User: The target is a Pseudomonas OsmC family protein: MSESVVQAVLGDIPYQVTLTNEVHRWLSDVSHGLGGVNSGPDPHQLLLSALGACTAITVSMFAKRKAIPLAGIHVELSIVEDQQIASTRTEIVRTITLYGELEHTQRLRLLQVANACPIHSLLNGAVDIHSQLATQEHA

The starting minibinder is: DEEEEAIEFFKKWAEKLKEALEEVKNSENRKKYRKEFEEFSKIEVKLSELFNYLLEYSDDDEIEEEALDIFSIFDKYFEEFKKALAQ

Modelled complex:
Amino acid sequence: MSESVVQAVLGDIPYQVTLTNEVHRWLSDVSHGLGGVNSGPDPHQLLLSALGACTAITVSMFAKRKAIPLAGIHVELSIVEDQQIASTRTEIVRTITLYGELEHTQRLRLLQVANACPIHSLLNGAVDIHSQLATQEHA
Amino acid sequence: DEEEEAIEFFKKWAEKLKEALEEVKNSENRKKYRKEFEEFSKIEVKLSELFNYLLEYSDDDEIEEEALDIFSIFDKYFEEFKKALAQ
Repeated sequence: MSESVVQAVLGDIPYQVTLTNEVHRWLSDVSHGLGGVNSGPDPHQLLLSALGACTAITVSMFAKRKAIPLAGIHVELSIVEDQQIASTRTEIVRTITLYGELEHTQRLRLLQVANACPIHSLLNGAVDIHSQLATQEHA
Repeated sequence: DEEEEAIEFFKKWAEKLKEALEEVKNSENRKKYRKEFEEFSKIEVKLSELFNYLLEYSDDDEIEEEALDIFSIFDKYFEEFKKALAQ
């Protein structure tokens, strides 16, 4: 049972959202142009950061298990706007830089590992989101 | 044993995806493959979960590598399948 719960709470500061889990706290916000105070990444940047972190962690785990001499990893991500405005697909470009004395075949293998990270597969397919309003309970 | 059964399960799904990709390339009605898209999407997530489980908890390097190989083949065909459906 490895389900994670994240709480997103908006308080008195416009658009500043406090995000928490069991042990961590972090912020999301929007730019000043949208009425925020830019105190944290916006929601799209948080989505990209989840994929970037997942990529780096999964690649690093695999490299260590296989004794591949990976010295470092840098992942750059962006959402690319399509010149065809009628397109209904979102494209994410992920550019991975692998540091170390790596053979070409090792580099290709680590790319395969990056594609297999859990967040990649989640985003690459169909996702069902189920929404409900919470039932108010009296104290 | 359970892991070997999972590997064979995913190999069969990779073959189904390869066949579906060829059918989509020749089809005039791409909407009839919506159910297959949803099924293949679910399979890809499950195969990723298998690989990452093996990466994190298994001592069996052969099964881990086989899962990654199958995932890589499946993902390549799934990407092409999605492109074919978008056309």

Where do they meet?

Reply: Binder helices 2 and 3 cover a mostly helical site. The target offers a nonpolar patch (Phe62, Val113, Ala116, Pro118), with basic Arg65, Lys66 and Arg109 on one side and polar Ser121 and Asn124 on the other. All structures and binding outcomes here are computed, not measured. Mutations are always in the binder, and the partners named for them belong to the target.

User: Assess whether p.Asn52Gln + p.Leu55Val + p.Asp59Ser damages binding. Asn52 touches Ala116 and Pro118, Leu55 contacts Met61, Phe62 and Arg65, and Asp59 grazes Arg65.

Reply: It doesn't; predicted binding is stable. Gln52 trades a hydrogen bond to Ala116 for one to Thr58, and Val55 still covers Met61 and Phe62, probably preserving the essentials. The starting design remains the parent.

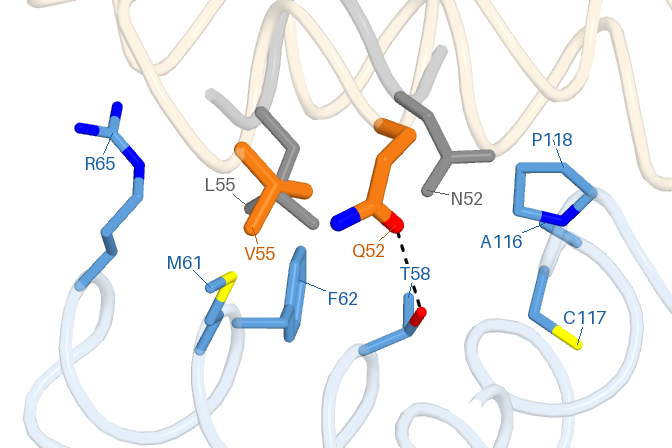
p.Leu55Val and p.Asn52Gln near target Thr58, Met61 and Phe62, with old side chains gray, new ones orange and target residues blue. Throughout, dashed lines are the polar contacts of just the one model drawn; the text counts only contacts that most of the models share.

User: Is binding preserved in p.Ser48Met + p.Asp59Ser + p.Phe71Gln? Ser48 hydrogen-bonds to Ala116 and Ser121, Asp59 is peripheral, and Phe71 rests against Asn115 and Ala116.

Reply: No, predicted binding falls sharply, with no reliable pose. Ser59 was tolerated before, so suspicion falls on the other mutations, especially methionine, which cannot reproduce serine's hydroxyl bonding.

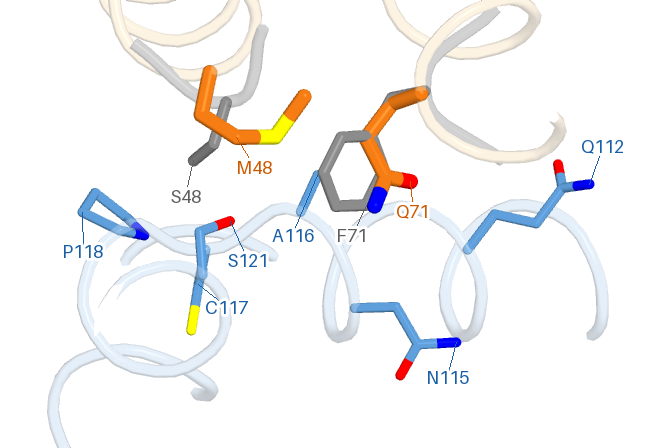
p.Ser48Met and p.Phe71Gln near target Asn115, Ala116 and Ser121.

User: Does p.Asn52Asp + p.Leu68Val + p.Lys82Phe make the association less stable? Asn52 bonds to Ala116's backbone, Leu68 contacts Phe62, Arg109, Gln112 and Val113, and Lys82 bonds to Asn124.

Reply: Yes, much less stable in the prediction, and placement is uncertain. Aspartate may bury a charge, valine may underfill the patch, and phenylalanine lacks lysine's hydrogen-bond donor.

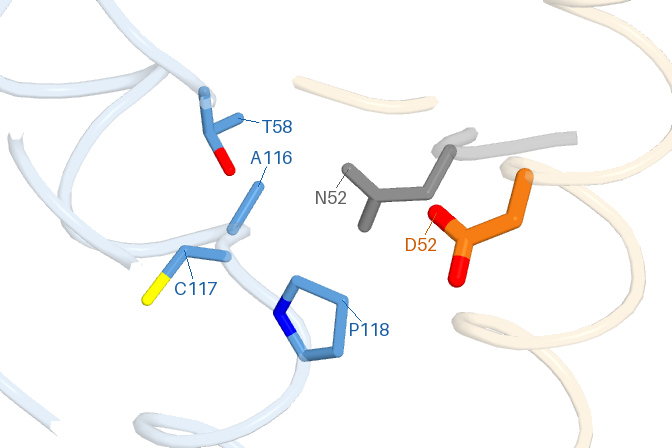
p.Asn52Asp, laid onto the parent's pose, near target Ala116 and Pro118.

User: Assess whether p.Val45Ala + p.Asp61Leu + p.Glu65Ser + p.Asp69Gln damages binding. Val45 touches Ser121, and the acids form salt bridges among Arg65, Lys66 and Arg109.

Reply: It does; predicted binding suffers badly, with no trustworthy pose. Stripping so much negative charge probably leaves the target's basic edge poorly matched.

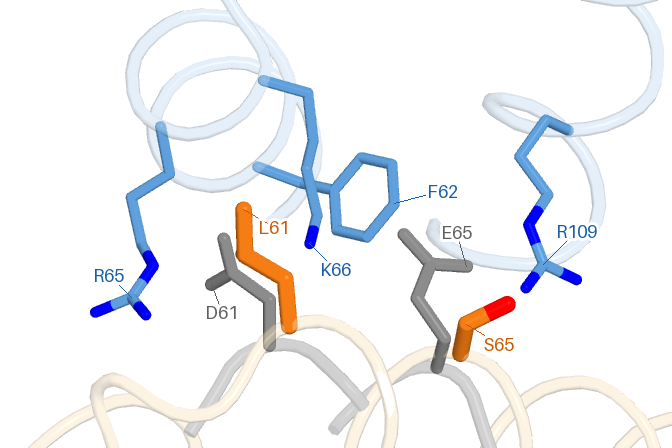
p.Glu65Ser and p.Asp61Leu, laid onto the parent's pose, near target Arg65, Lys66 and Arg109.

User: Is binding preserved in p.Phe37Tyr + p.Val45Ala + p.Phe51Pro + p.Leu55Arg? Phe37 skims Gly125 and Ala126, Val45 meets Ser121, and Phe51 and Leu55 flank Phe62.

Reply: No, predicted binding is greatly reduced and the pose unresolved. Proline likely disrupts helix 2, while arginine brings positive charge toward target Arg65.

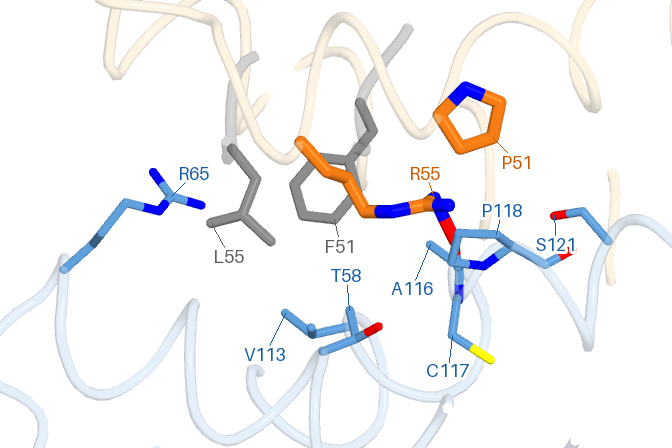
p.Leu55Arg and p.Phe51Pro near target Arg65, Val113 and Ala116.

User: Does p.Asp75Pro + p.Phe78Arg make the association less stable? Both original residues only brush the region around Asn124.

Reply: Yes, the modelled association is far less stable, without a dependable pose. Such faint contacts hardly explain it, but proline, lacking a backbone NH, may distort helix 3.

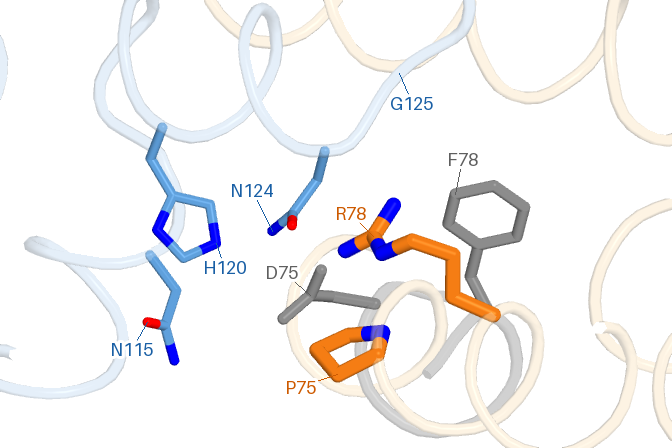
p.Phe78Arg and p.Asp75Pro near target His120, Asn124 and Gly125.

User: Assess whether p.Ser41Leu + p.Ser48Asn + p.Leu55Tyr + p.Glu56Leu damages binding. Ser41 bonds to Ala126, Ser48 to Ala116 and Ser121; Leu55 covers Met61 and Phe62, and Glu56 grazes Met61.

Reply: It does; predicted binding drops steeply, and no convincing pose emerges. Larger side chains at 41, 48 and 55 may hold helix 2 off the target.

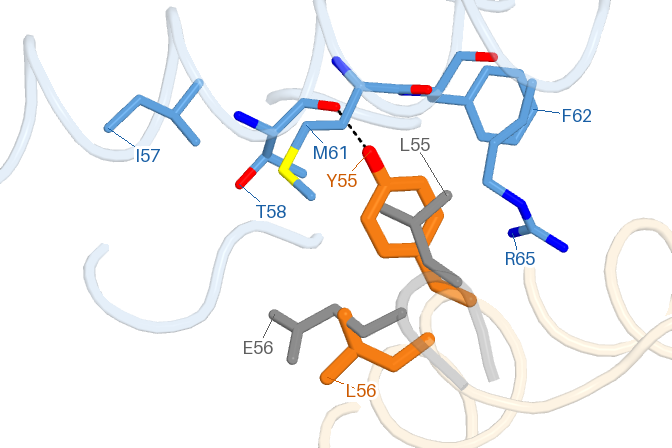
p.Leu55Tyr and p.Glu56Leu near target Met61, Phe62 and Arg65.

User: Is binding preserved in p.Ser41Tyr + p.Leu68Met + p.Phe78His? Ser41 lies against Gly125 and Ala126, Leu68 against Phe62 and Val113, and Phe78 barely reaches Asn124 and Gly125.

Reply: No, predicted binding is reduced, and the pose is doubtful. Tyrosine may crowd the target loop, or flexible methionine may fit less snugly than leucine.

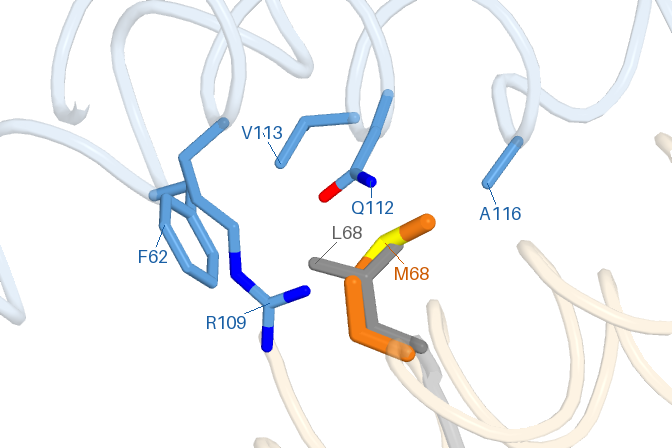
p.Leu68Met near target Phe62, Arg109, Gln112 and Val113.

User: Does p.Val45Phe + p.Phe51Leu + p.Asp75Ser make the association less stable? Val45 touches Ser121, Phe51 covers Phe62, Val113 and Ala116, and Asp75 skims His120.

Reply: Yes, far less stable as modelled, with no settled placement. The variant plausibly adds bulk where space is tight at 45 and removes useful aromatic surface at 51.

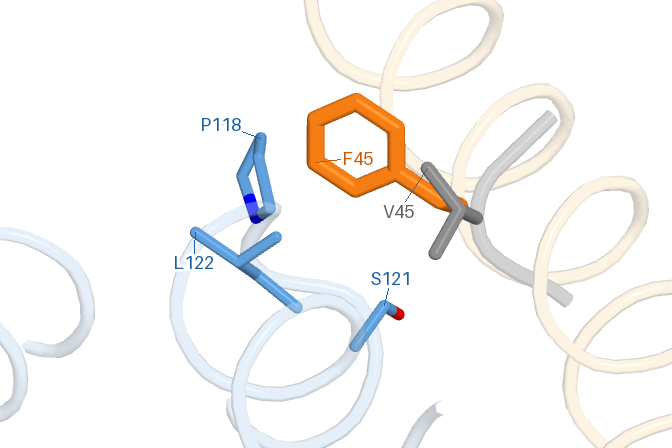
p.Val45Phe near target Pro118, Ser121 and Leu122.

User: Assess whether p.Leu68Tyr + p.Asp75Leu damages binding. Leu68 nestles among Phe62, Arg109, Gln112 and Val113; Asp75 lies loosely by Asn115, His120 and Asn124.

Reply: It does; predicted binding suffers heavily, with no credible pose. Tyrosine may overfill leucine's space, and Leu75 offers its polar neighbours no side-chain hydrogen bond.

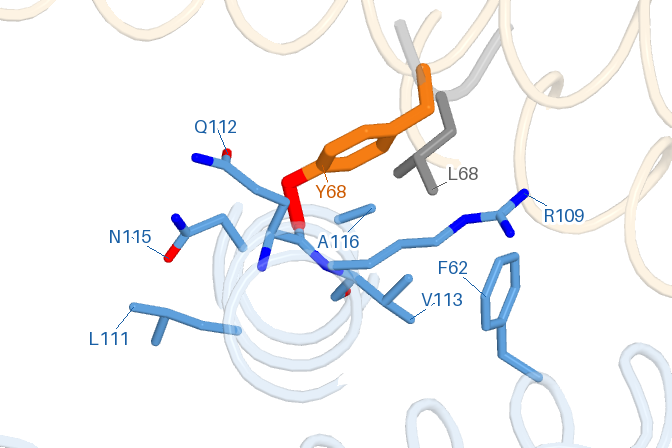
p.Leu68Tyr near target Phe62, Arg109, Gln112 and Val113.

User: Is binding preserved in p.Glu44Gln + p.Leu54Phe + p.Glu65Gln? Glu44 bonds to Asn124, Leu54 grazes Arg65, and Glu65 pairs with Lys66 and Arg109.

Reply: No, predicted binding is reduced. Gln44 keeps its bond and Phe54's backbone bonds to Arg65, but Gln65 only hydrogen-bonds to Arg109. Binder Asp69 also loses its salt bridge there, so weaker charge pairing is the likely cost.

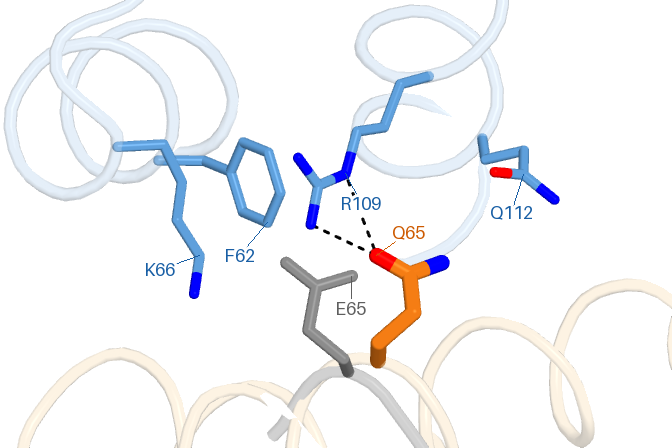
p.Glu65Gln near target Lys66 and Arg109.

User: Does p.Phe51Trp + p.Glu64Leu make the association less stable? Phe51 contacts Phe62, Val113 and Ala116, and Glu64 forms salt bridges with Arg65 and Lys66.

Reply: No, the predicted association becomes much more stable. Trp51 keeps those partners and reaches Thr58, while Leu64 settles against Phe62 and Arg65. Greater nonpolar burial probably outweighs the lost salt bridges, though neither mutation is tested alone. This becomes the parent.

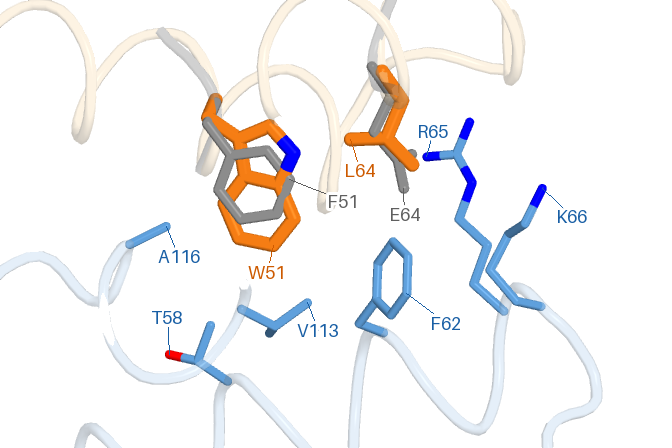
p.Phe51Trp and p.Glu64Leu near target Thr58, Phe62 and Arg65.

User: Assess whether p.Glu44His + p.Glu65Asp + p.Asp75Glu + p.Lys83Glu damages binding. Glu44 bonds to Asn124, Glu65 pairs with Lys66 and Arg109, Asp75 skims His120 and Asn124, and Lys83 has no steady partner.

Reply: It doesn't; predicted binding improves. His44 bonds to and rests on Ser121, Asp65 keeps the salt bridges, and the longer Glu75 hydrogen-bonds to His120 and Asn124; Glu83 stays clear. These additions may outweigh losses such as Trp51's contact with Thr58. This is the new parent.

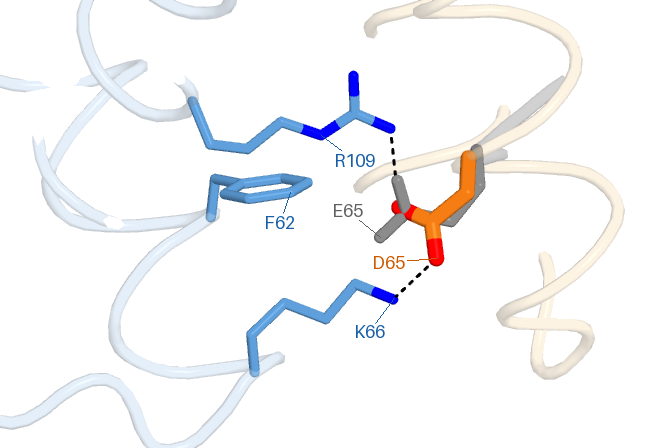
p.Glu65Asp near target Lys66 and Arg109.

User: Is binding preserved in p.Glu38Phe + p.Ser48Leu + p.Leu55Val + p.Asp65Leu? Glu38 brushes Ala126, Ser48 bonds to Ser121, Leu55 covers Met61 and Phe62, and Asp65 bridges Lys66 and Arg109.

Reply: No, predicted binding is severely reduced, with no reliable pose. Val55 was tolerated earlier, so losing the hydroxyl at 48 or the charge at 65 seems likelier to matter.

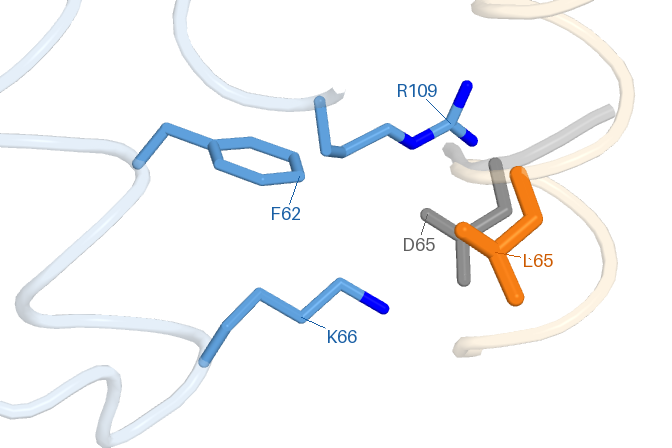
p.Asp65Leu, laid onto the parent's pose, near target Lys66 and Arg109.

User: Does p.Ser41Asp + p.Asp65Glu + p.Lys82Trp make the association less stable? Ser41 contacts Gly125 and Ala126, Asp65 pairs with Lys66 and Arg109, and Lys82 bonds to Asn124.

Reply: Yes, much less stable in the prediction. Asp41 and Glu65 keep their partners, but Trp82 leaves Asn124 for Arg89, and binder Phe37 loses Gly125 and Ala126. Since earlier parents had Glu65, the trouble probably lies around that target loop.

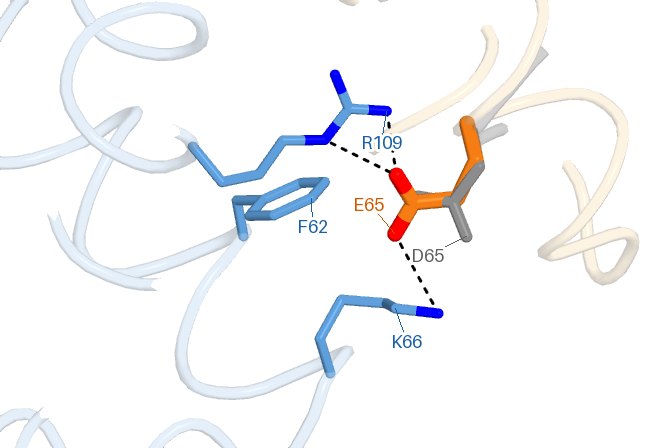
p.Asp65Glu near target Lys66 and Arg109.

User: Assess whether p.Phe37Val + p.Leu64Phe + p.Ser72Gln damages binding. Phe37 now rests on Gly125 and Ala126, Leu64 on Phe62 and Arg65, and Ser72 grazes Gln112.

Reply: It does; predicted binding suffers greatly, leaving the pose uncertain. Valine may fall short of the loop, and a rigid ring at 64 may crowd target Phe62.

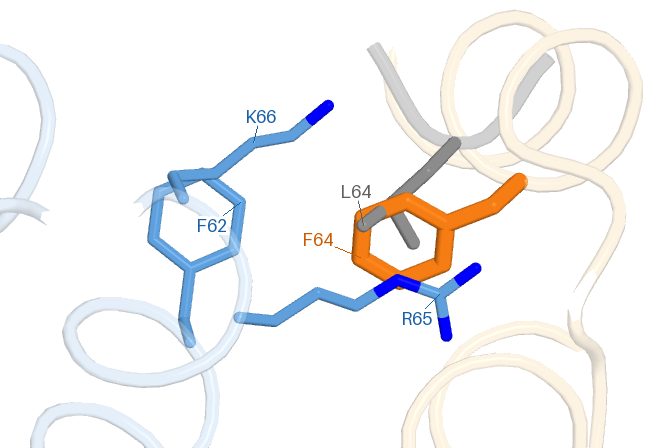
p.Leu64Phe near target Phe62, Arg65 and Lys66.

User: Is binding preserved in p.Ser58Phe + p.Asp69Gln + p.Glu75His? Ser58's backbone bonds to Arg65, Asp69 pairs with Arg109, and Glu75 bonds to His120 and Asn124.

Reply: No, predicted binding is reduced. Phe58 keeps the backbone bond, but Gln69 disengages and His75 merely leans on Asn115 and His120. The missing salt bridge and hydrogen bonds are the probable cause.

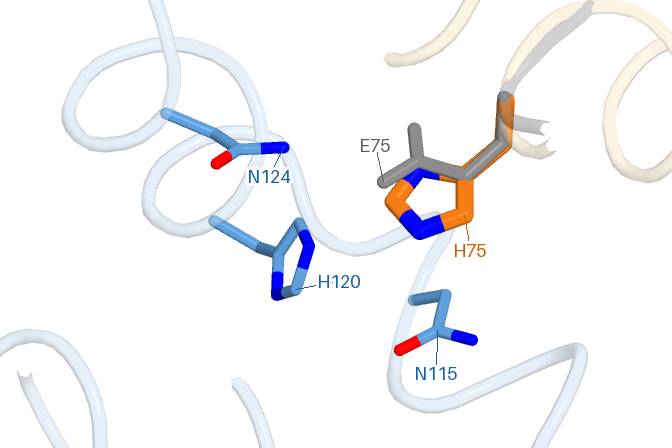
p.Glu75His near target Asn115, His120 and Asn124.

User: Does p.Ala6Ile + p.Asn52Ile + p.Phe71His make the association less stable? Ala6 has no steady partner, Asn52 bonds to Ala116 and touches Pro118, and Phe71 meets Ala116.

Reply: No, the predicted association becomes more stable, and the variant is kept. Ile52 lies against Thr58 and Pro118, His71 retains Ala116, and Ile6 stays clear. Binder Ser48 regains its bond to Ala116's backbone, perhaps letting isoleucine add nonpolar contact cheaply, though its contribution isn't isolated.

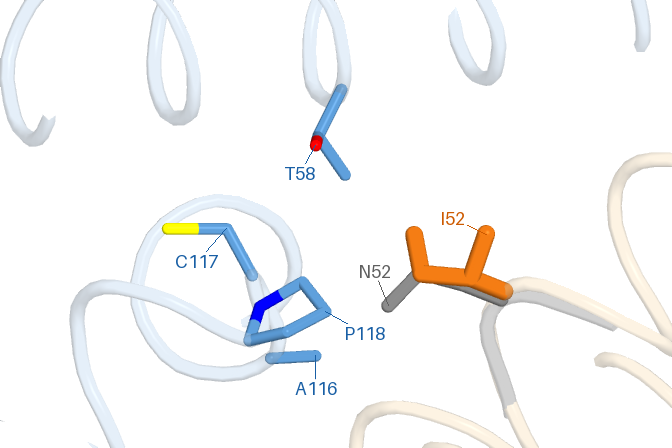
p.Asn52Ile near target Thr58, Ala116 and Pro118.

User: Which design is best overall?

Reply: That last variant, predicted to bind far better than the start, with a confidently modelled interface. It carries p.Ala6Ile + p.Glu44His + p.Phe51Trp + p.Asn52Ile + p.Glu64Leu + p.Glu65Asp + p.Phe71His + p.Asp75Glu + p.Lys83Glu.

Its sequence is: DEEEEIIEFFKKWAEKLKEALEEVKNSENRKKYRKEFEEFSKIHVKLSELWIYLLEYSDDDEILDEALDIHSIFEKYFEEFKEALAQ

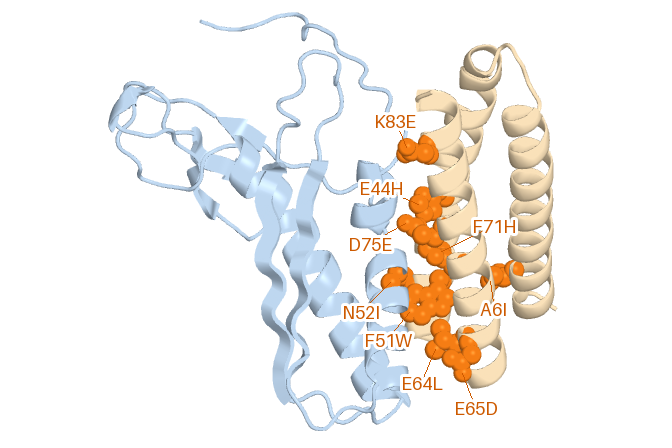
The final complex, with the target pale blue, the binder pale orange and side chains differing from the start as orange spheres.

User: What does this target want from a binder?

Reply: The predictions favor a fitted nonpolar centre: a large aromatic at binder position 51 and aliphatic side chains at 52, 55, 64 and 68, covering target Thr58, Met61, Phe62, Val113, Ala116 and Pro118. Acids at binder 61, 65 and 69 complement target Arg65, Lys66 and Arg109.

On the other side, they favor small serines at binder 41 and 48, Phe37 and Val45 for packing, and His44, Glu75 and Lys82 for hydrogen bonds to target Ser121, His120 and Asn124, respectively.

Because mutations came in groups, individual roles remain inferences. Still, the predictions argue against helix prolines, bulk at 41 or 48, aromatic rings at 45, 64, 68 or 82, and neutralizing the acids facing target Arg109.